Client: The target is a GGDEF domain-containing protein from Sulfurimonas, possibly just one domain of it: MFRLEKKNRQKYFNEIVSNLDEYSYRNKRYNINYAIALGFCTKDVNLSDLVDVKRRTDKYIPLEDNLCCVVFDCIDSESSLKAAQNLKTEVEKSCLNEDFFMRVATSVEHESALKMTNSLFDNLELFLRNLNASSDLVVNG

The starting nanobody is: QLQLVESGGGLVQAGGSMRLSCAASRNIDFLKMGWHRQAPGKQRELVAKIVSDWIYYADSVKGRFTISRDNTKNTVYLQMNSLKVEDTAVYYCAAYDEDTLRFYWGQGTQVTVSS

The two are predicted to dock like this:
Amino acid sequence: MFRLEKKNRQKYFNEIVSNLDEYSYRNKRYNINYAIALGFCTKDVNLSDLVDVKRRTDKYIPLEDNLCCVVFDCIDSESSLKAAQNLKTEVEKSCLNEDFFMRVATSVEHESALKMTNSLFDNLELFLRNLNASSDLVVNG
Amino acid sequence: QLQLVESGGGLVQAGGSMRLSCAASRNIDFLKMGWHRQAPGKQRELVAKIVSDWIYYADSVKGRFTISRDNTKNTVYLQMNSLKVEDTAVYYCAAYDEDTLRFYWGQGTQVTVSS
């Protein structure tokens, strides 16, 4: 049973936010939007090995082998949106034998990097709670 | 809010075939669908999964089982050929809704393979 412990969430949160200073500055100063994706697979997948197609302007943040964050710069361009969609497809294909989670937060919809990052972890916690509850109900039957 | 109902299980001789069906109570177009099984005294295991165009099979069933779906009937199928005694299990249909992050399971159907 996987659970996101408070101290591990704070560690991942700090790692992500520390990598967002320049993106957040450019967003506030120059109105350049960015997005972050949080990706998680439940089993033995090294996500850093799966993300072979990367634009030089995007940033990969490894948190654990099966947990990562990707920053997409300049999301006002069509190529940035396509890069995010391609990443989601590749991770989904590679995690077919397990459950996986991927959500994206954008600077268009959130007022700060802190809120973007918190939103993603709130969703990951909901996913994990629902996954654990689903397994418990069926096993008891 | 989503109900899954399995059917098609029963008793079959080794080497035989059987097709399982999973009827969903509503549209399955965007759901990630799969089949799991649990043999007596063993942990439940993933058998087959279909996500958009991508299909996964457990090594123990590759070449013998085929998962498919008919979205117009909201139904997922598991065609099981060349059945073995070790395929004996309760088979569960599963769905995952990525938009709501919710998982759904059927109540299961028994498959018994006799020698």

How does it sit?

Consultant: All structures and outcomes here are computed, not measured. Numbering is sequential along each chain, without an antibody scheme.

In the binder's CDR3, Tyr96, Leu101 and Phe103 gather around the target's helical Phe127, while binder Glu98 pairs with target Lys88. CDR1's Lys32 forms a salt bridge with target Glu92. CDR2 covers the target loop around Leu96, and framework residues touch target Asn97 and Val138. This design is our first reference, the running best against which a swap is judged.

Client: Rate binder Phe103→Leu as positive, negative or null for affinity.

Consultant: Strongly negative, most likely. Phe103 lies against target Phe127, Asn130, Leu131 and Ser134, whereas leucine yields no reliable pose. The smaller side chain may cover too little of that helix.

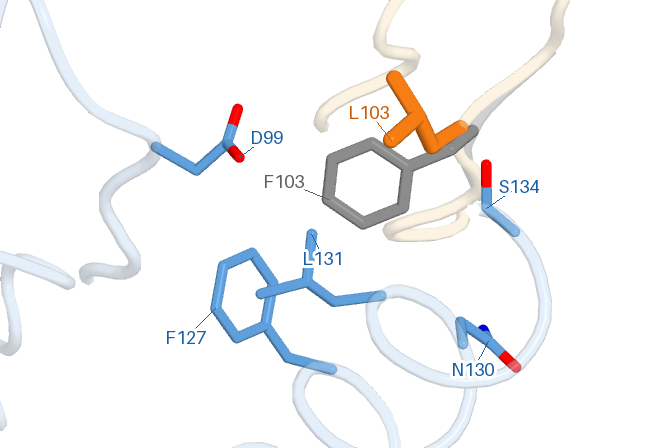
Phe103→Leu is laid onto the reference pose near target Phe127 and Leu131, with the old side chain gray, the new one orange and target residues blue. Each close-up shows one of several predicted models, with close polar atoms joined by dashes; a bond that most other predictions lack is treated as absent in the text.

Client: Can Lys32→Arg be regarded as beneficial for engaging the target?

Consultant: No, here it is predicted to be detrimental. Arginine keeps the bridge to target Glu92 and adds a hydrogen bond to the target's Phe100 backbone. However, binder Asp99 and Leu101 lose their contacts with target Arg103, which may outweigh the addition.

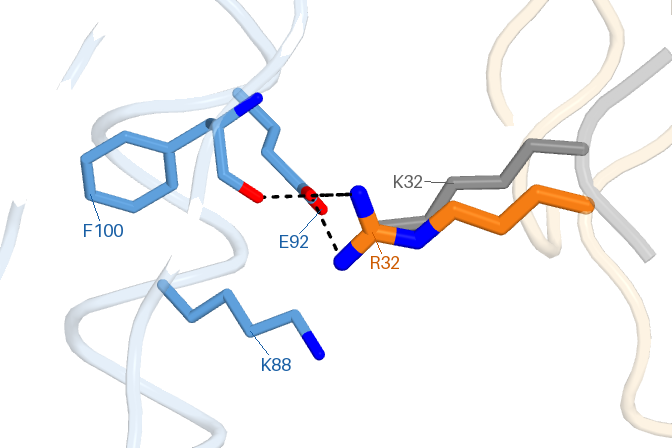
Lys32→Arg is shown with target Lys88, Glu92 and Phe100.

Client: Can the Lys49→Val variant out-bind the reference?

Consultant: No, it is predicted to fall far short. This CDR2 lysine hydrogen-bonds to the target backbone at Leu96 and Glu98. Valine has neither the reach nor a side-chain donor, which may explain why the variant cannot be placed with confidence.

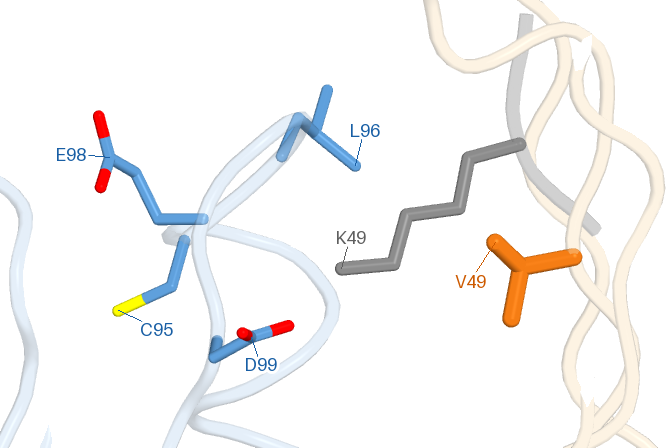
Lys49→Val is shown with target Leu96 and Glu98.

Client: What's the likely effect of Phe103→Gln?

Consultant: Likely a large loss in binding, with no dependable pose. A polar amide is presumably a poor substitute for a ring against target Phe127 and Leu131.

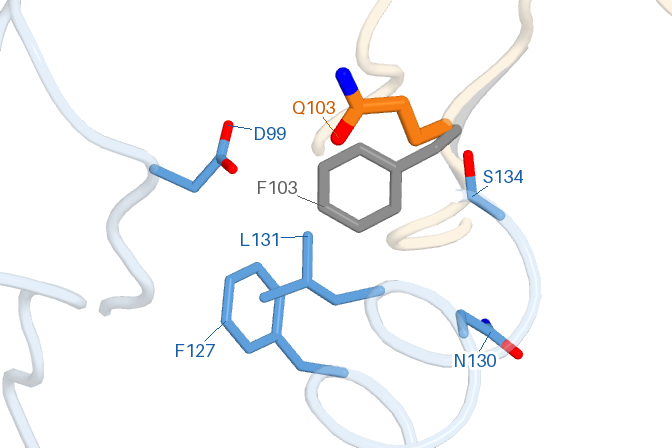
Phe103→Gln is laid onto the reference pose near target Phe127 and Leu131.

Client: How would you rate Tyr96→Phe for affinity?

Consultant: Positive, most likely, and it is carried into the new reference. The ring still rests on target Phe127, and shedding the hydroxyl may suit that nonpolar neighbour. Elsewhere, binder Trp54 loses contact with target Leu96, while binder Glu98 no longer sits close to target Glu92, possibly easing repulsion.

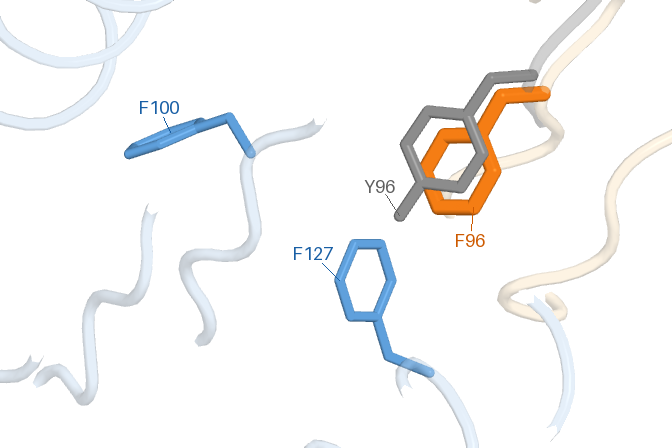
Tyr96→Phe is shown with target Phe100 and Phe127.

Client: Can Lys32→Ile be regarded as beneficial?

Consultant: No, it is predicted to be highly detrimental, and the pose becomes uncertain. Short, nonpolar isoleucine cannot replace lysine's salt bridge to target Glu92, suggesting this position needs polar reach.

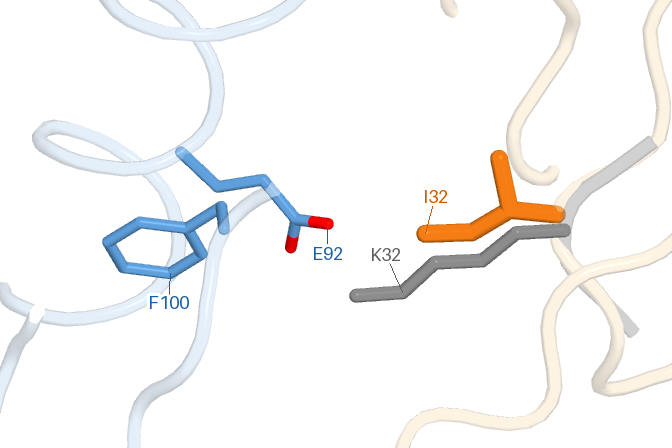
Lys32→Ile is laid onto the reference pose near target Glu92 and Phe100.

Client: Can Tyr56→Phe out-bind the reference?

Consultant: No, the prediction is a tie, so Tyr56 stays. Either ring at this CDR2 position lies against target Leu96 and Asn97, so the hydroxyl appears dispensable.

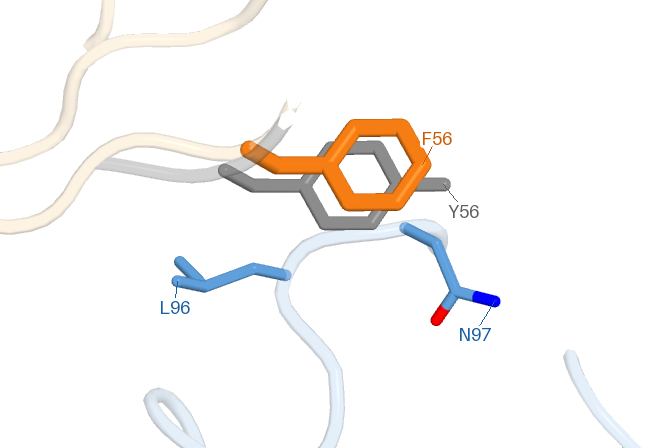
Tyr56→Phe is shown with target Leu96 and Asn97.

Client: What should I expect from Ile55→Met?

Consultant: Likely no real change, so Ile55 remains. Both side chains only graze target Leu96 from CDR2. Binder Trp105 loses its contact with target Val138, at no apparent cost.

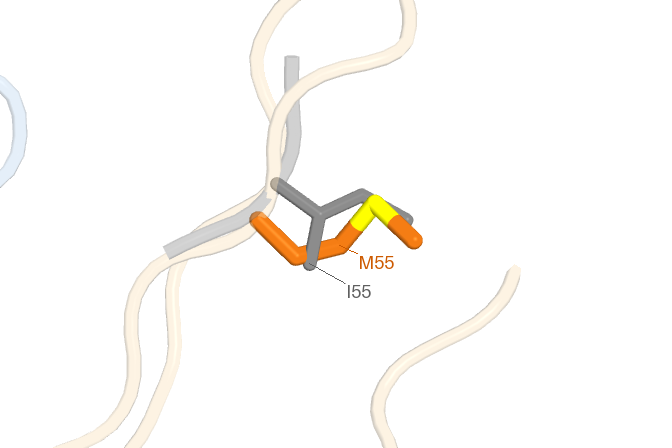
Ile55→Met is shown with no target residue near enough to draw.

Client: Is Phe103→Met positive, negative or null for affinity?

Consultant: Strongly negative, most likely, with no trustworthy pose. Methionine is hydrophobic but flexible, so the patch around target Phe127 and Leu131 seems to need the ring's flat shape as well.

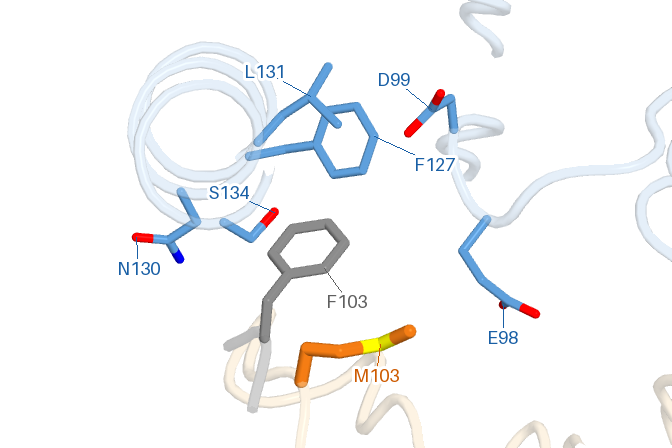
Phe103→Met is shown with target Phe127, Asn130 and Leu131.

Client: Is binder Glu98→Met beneficial for engagement?

Consultant: No, it is predicted to be very harmful. In the reference, this glutamate forms a salt bridge with target Lys88 and a backbone hydrogen bond with target Arg103. Methionine gives no convincing pose, perhaps because the charge is gone.

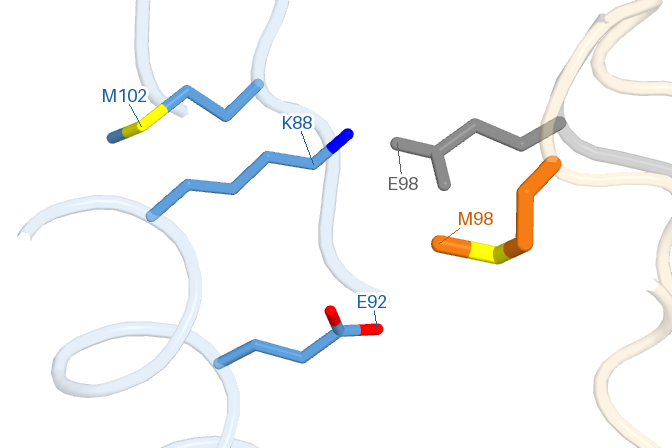
Glu98→Met is laid onto the reference pose near target Lys88 and Glu92.

Client: Can the Phe103→Glu variant out-bind the reference?

Consultant: No, it is expected to fall far short, and its placement is unresolved. Besides removing the ring, it would bring a charge against nonpolar target Phe127 and Leu131, where shedding water is probably costly.

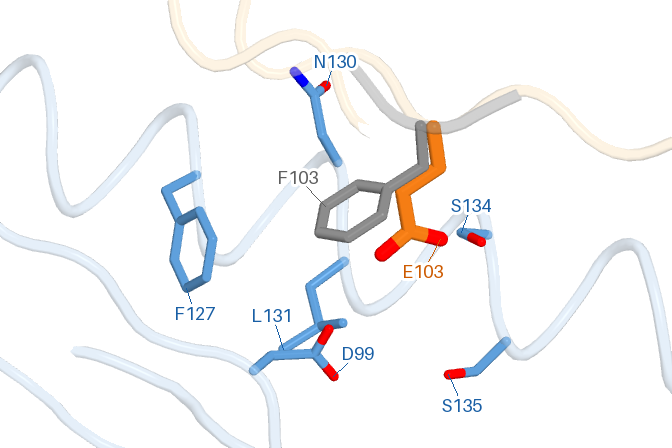
Phe103→Glu is laid onto the reference pose near target Phe127, Leu131 and Ser134.

Client: What's the likely effect of Trp54→Leu?

Consultant: Likely no real change in binding, so Trp54 stays. This CDR2 tryptophan touches target Thr89 and Lys93, while leucine touches target Glu92, Lys93 and Leu96. In the framework, Arg44 gains a hydrogen bond to the target's Ser134 backbone and Trp105 loses target Val138. These exchanges seem to balance.

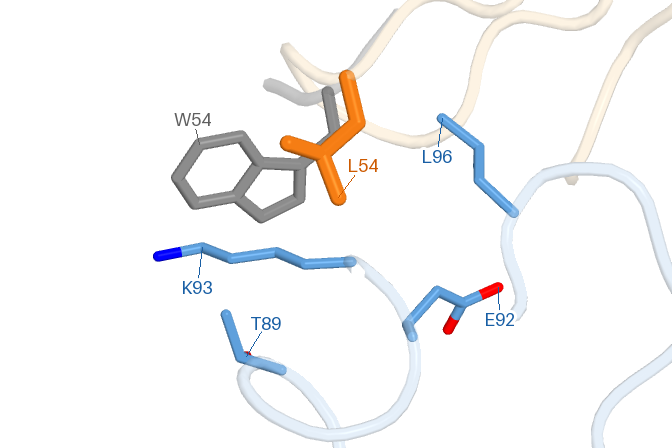
Trp54→Leu is shown with target Thr89, Glu92, Lys93 and Leu96.

Client: Rate Tyr56→Arg for affinity.

Consultant: Strongly negative, most likely. Arginine keeps contact with target Leu96 and bonds to the target's Lys93 backbone, but gives up target Asn97. Binder Lys49 also loses its bonds to the target backbone, and binder Val51 leaves target Leu96. The ring may help hold CDR2 against this loop.

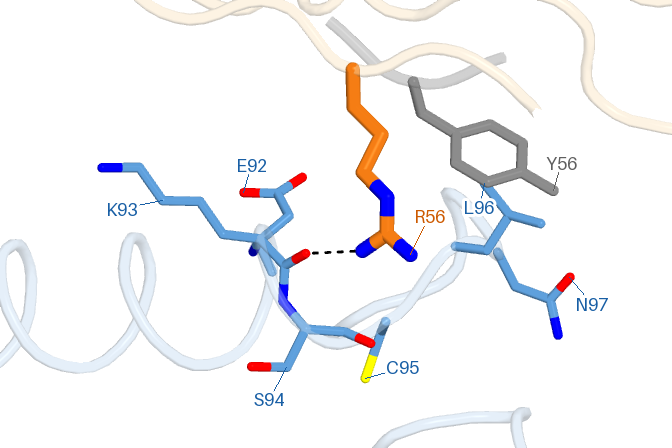
Tyr56→Arg is shown with target Lys93, Leu96 and Asn97.

Client: Can Leu101→Lys be regarded as beneficial?

Consultant: No, it is predicted to be severely detrimental. Leu101 nestles among target Phe101, Arg103, Asn123, Leu126 and Phe127, with a backbone hydrogen bond to target Asn130. Lysine yields no credible pose, plausibly because this largely nonpolar pocket between strand and helix disfavors a charge.

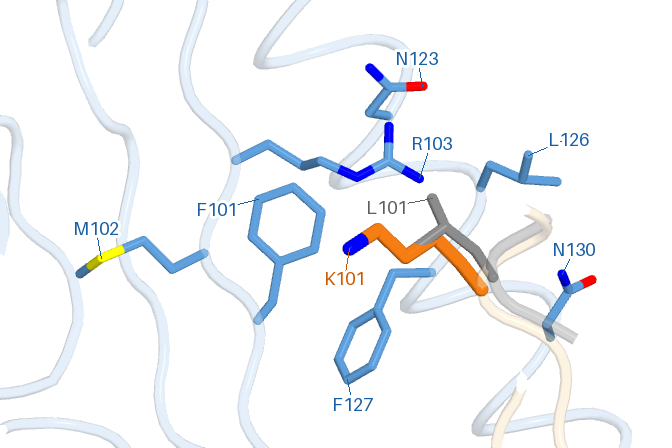
Leu101→Lys is laid onto the reference pose near target Phe101, Leu126 and Phe127.

Client: Can the variant with binder Glu98→Thr out-bind the reference?

Consultant: No, it is predicted to fall far short, without a settled pose. Threonine is polar but short and neutral, so it probably cannot stand in for glutamate opposite target Lys88.

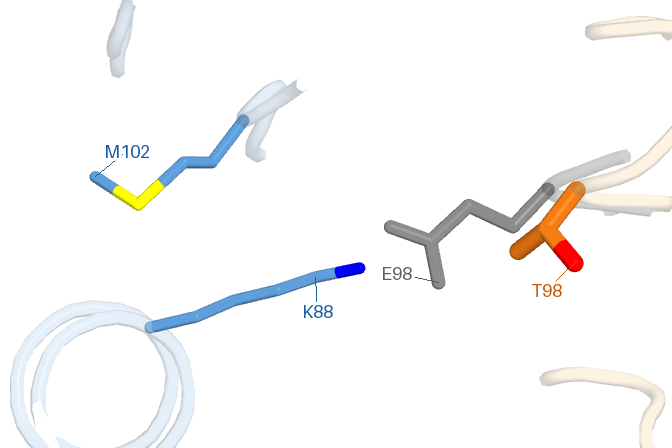
Glu98→Thr is laid onto the reference pose near target Lys88 and Met102.

Client: What's the likely effect of Lys32→Arg on the current reference?

Consultant: Likely a gain in binding, and this becomes the reference. Arginine trades the salt bridge with target Glu92 for packing against target Phe100 and a hydrogen bond to its backbone. Binder Val51 now touches target Glu92, binder Ser52 hydrogen-bonds to it, and binder Trp54 regains target Leu96.

The same swap loses in the earlier round, where the only sequence difference is tyrosine at binder position 96. That residue also lies near target Phe100, so removing its hydroxyl may let arginine settle differently.

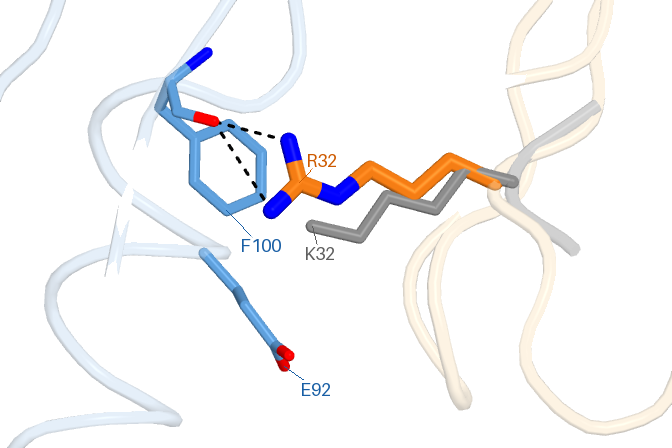
Lys32→Arg is shown with target Glu92 and Phe100.

Client: How does Leu101→Asn rate for affinity?

Consultant: Strongly negative, most likely, with no reliable placement. Asparagine is close to leucine in size but polar, suggesting that the pocket lined by target Phe101, Leu126 and Phe127 needs a hydrophobic occupant.

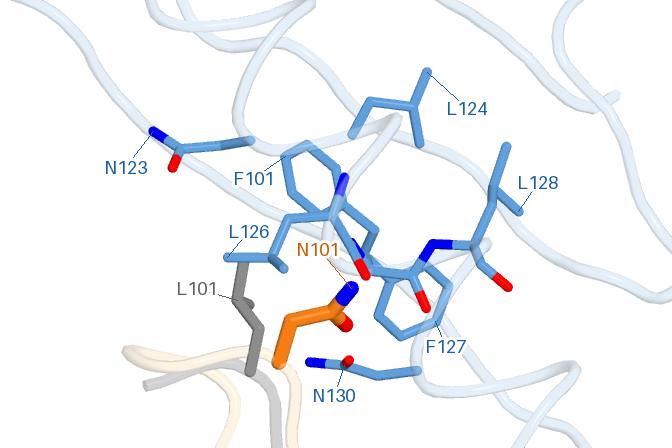
Leu101→Asn is laid onto the reference pose near target Phe101, Leu126 and Phe127.

Client: Which design ranks best overall?

Consultant: Lys32→Arg/Tyr96→Phe, which is predicted to bind far better than the start and has a confidently modelled interface: QLQLVESGGGLVQAGGSMRLSCAASRNIDFLRMGWHRQAPGKQRELVAKIVSDWIYYADSVKGRFTISRDNTKNTVYLQMNSLKVEDTAVYYCAAFDEDTLRFYWGQGTQVTVSS

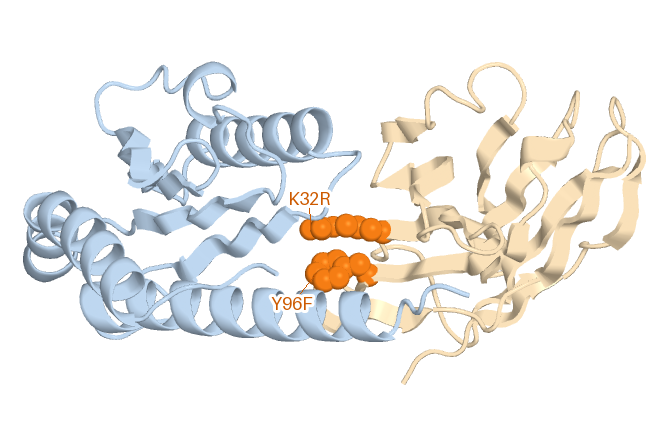
The whole complex shows the target in pale blue and the binder in pale orange, with Arg32 and Phe96 as orange spheres.

Client: What does this target want from a binder?

Consultant: The predictions favor a hydrophobic CDR3 cluster around target Phe127: phenylalanine at binder positions 96 and 103, and leucine at 101. They also favor glutamate at binder 98, although its salt bridge to target Lys88 is absent from the best design, so that pairing may not be the whole explanation.

Outside CDR3, they favor Lys49 reaching the target's loop backbone, an aromatic ring at 56, and a long, positive side chain at 32, with arginine preferred only alongside Phe96. Binder positions 54 and 55 each tolerate the hydrophobic alternative tried.

They argue against non-aromatic replacements at binder 103, polar or charged ones at 101, neutral ones at 98, short nonpolar ones at 32 or 49, and arginine at 56.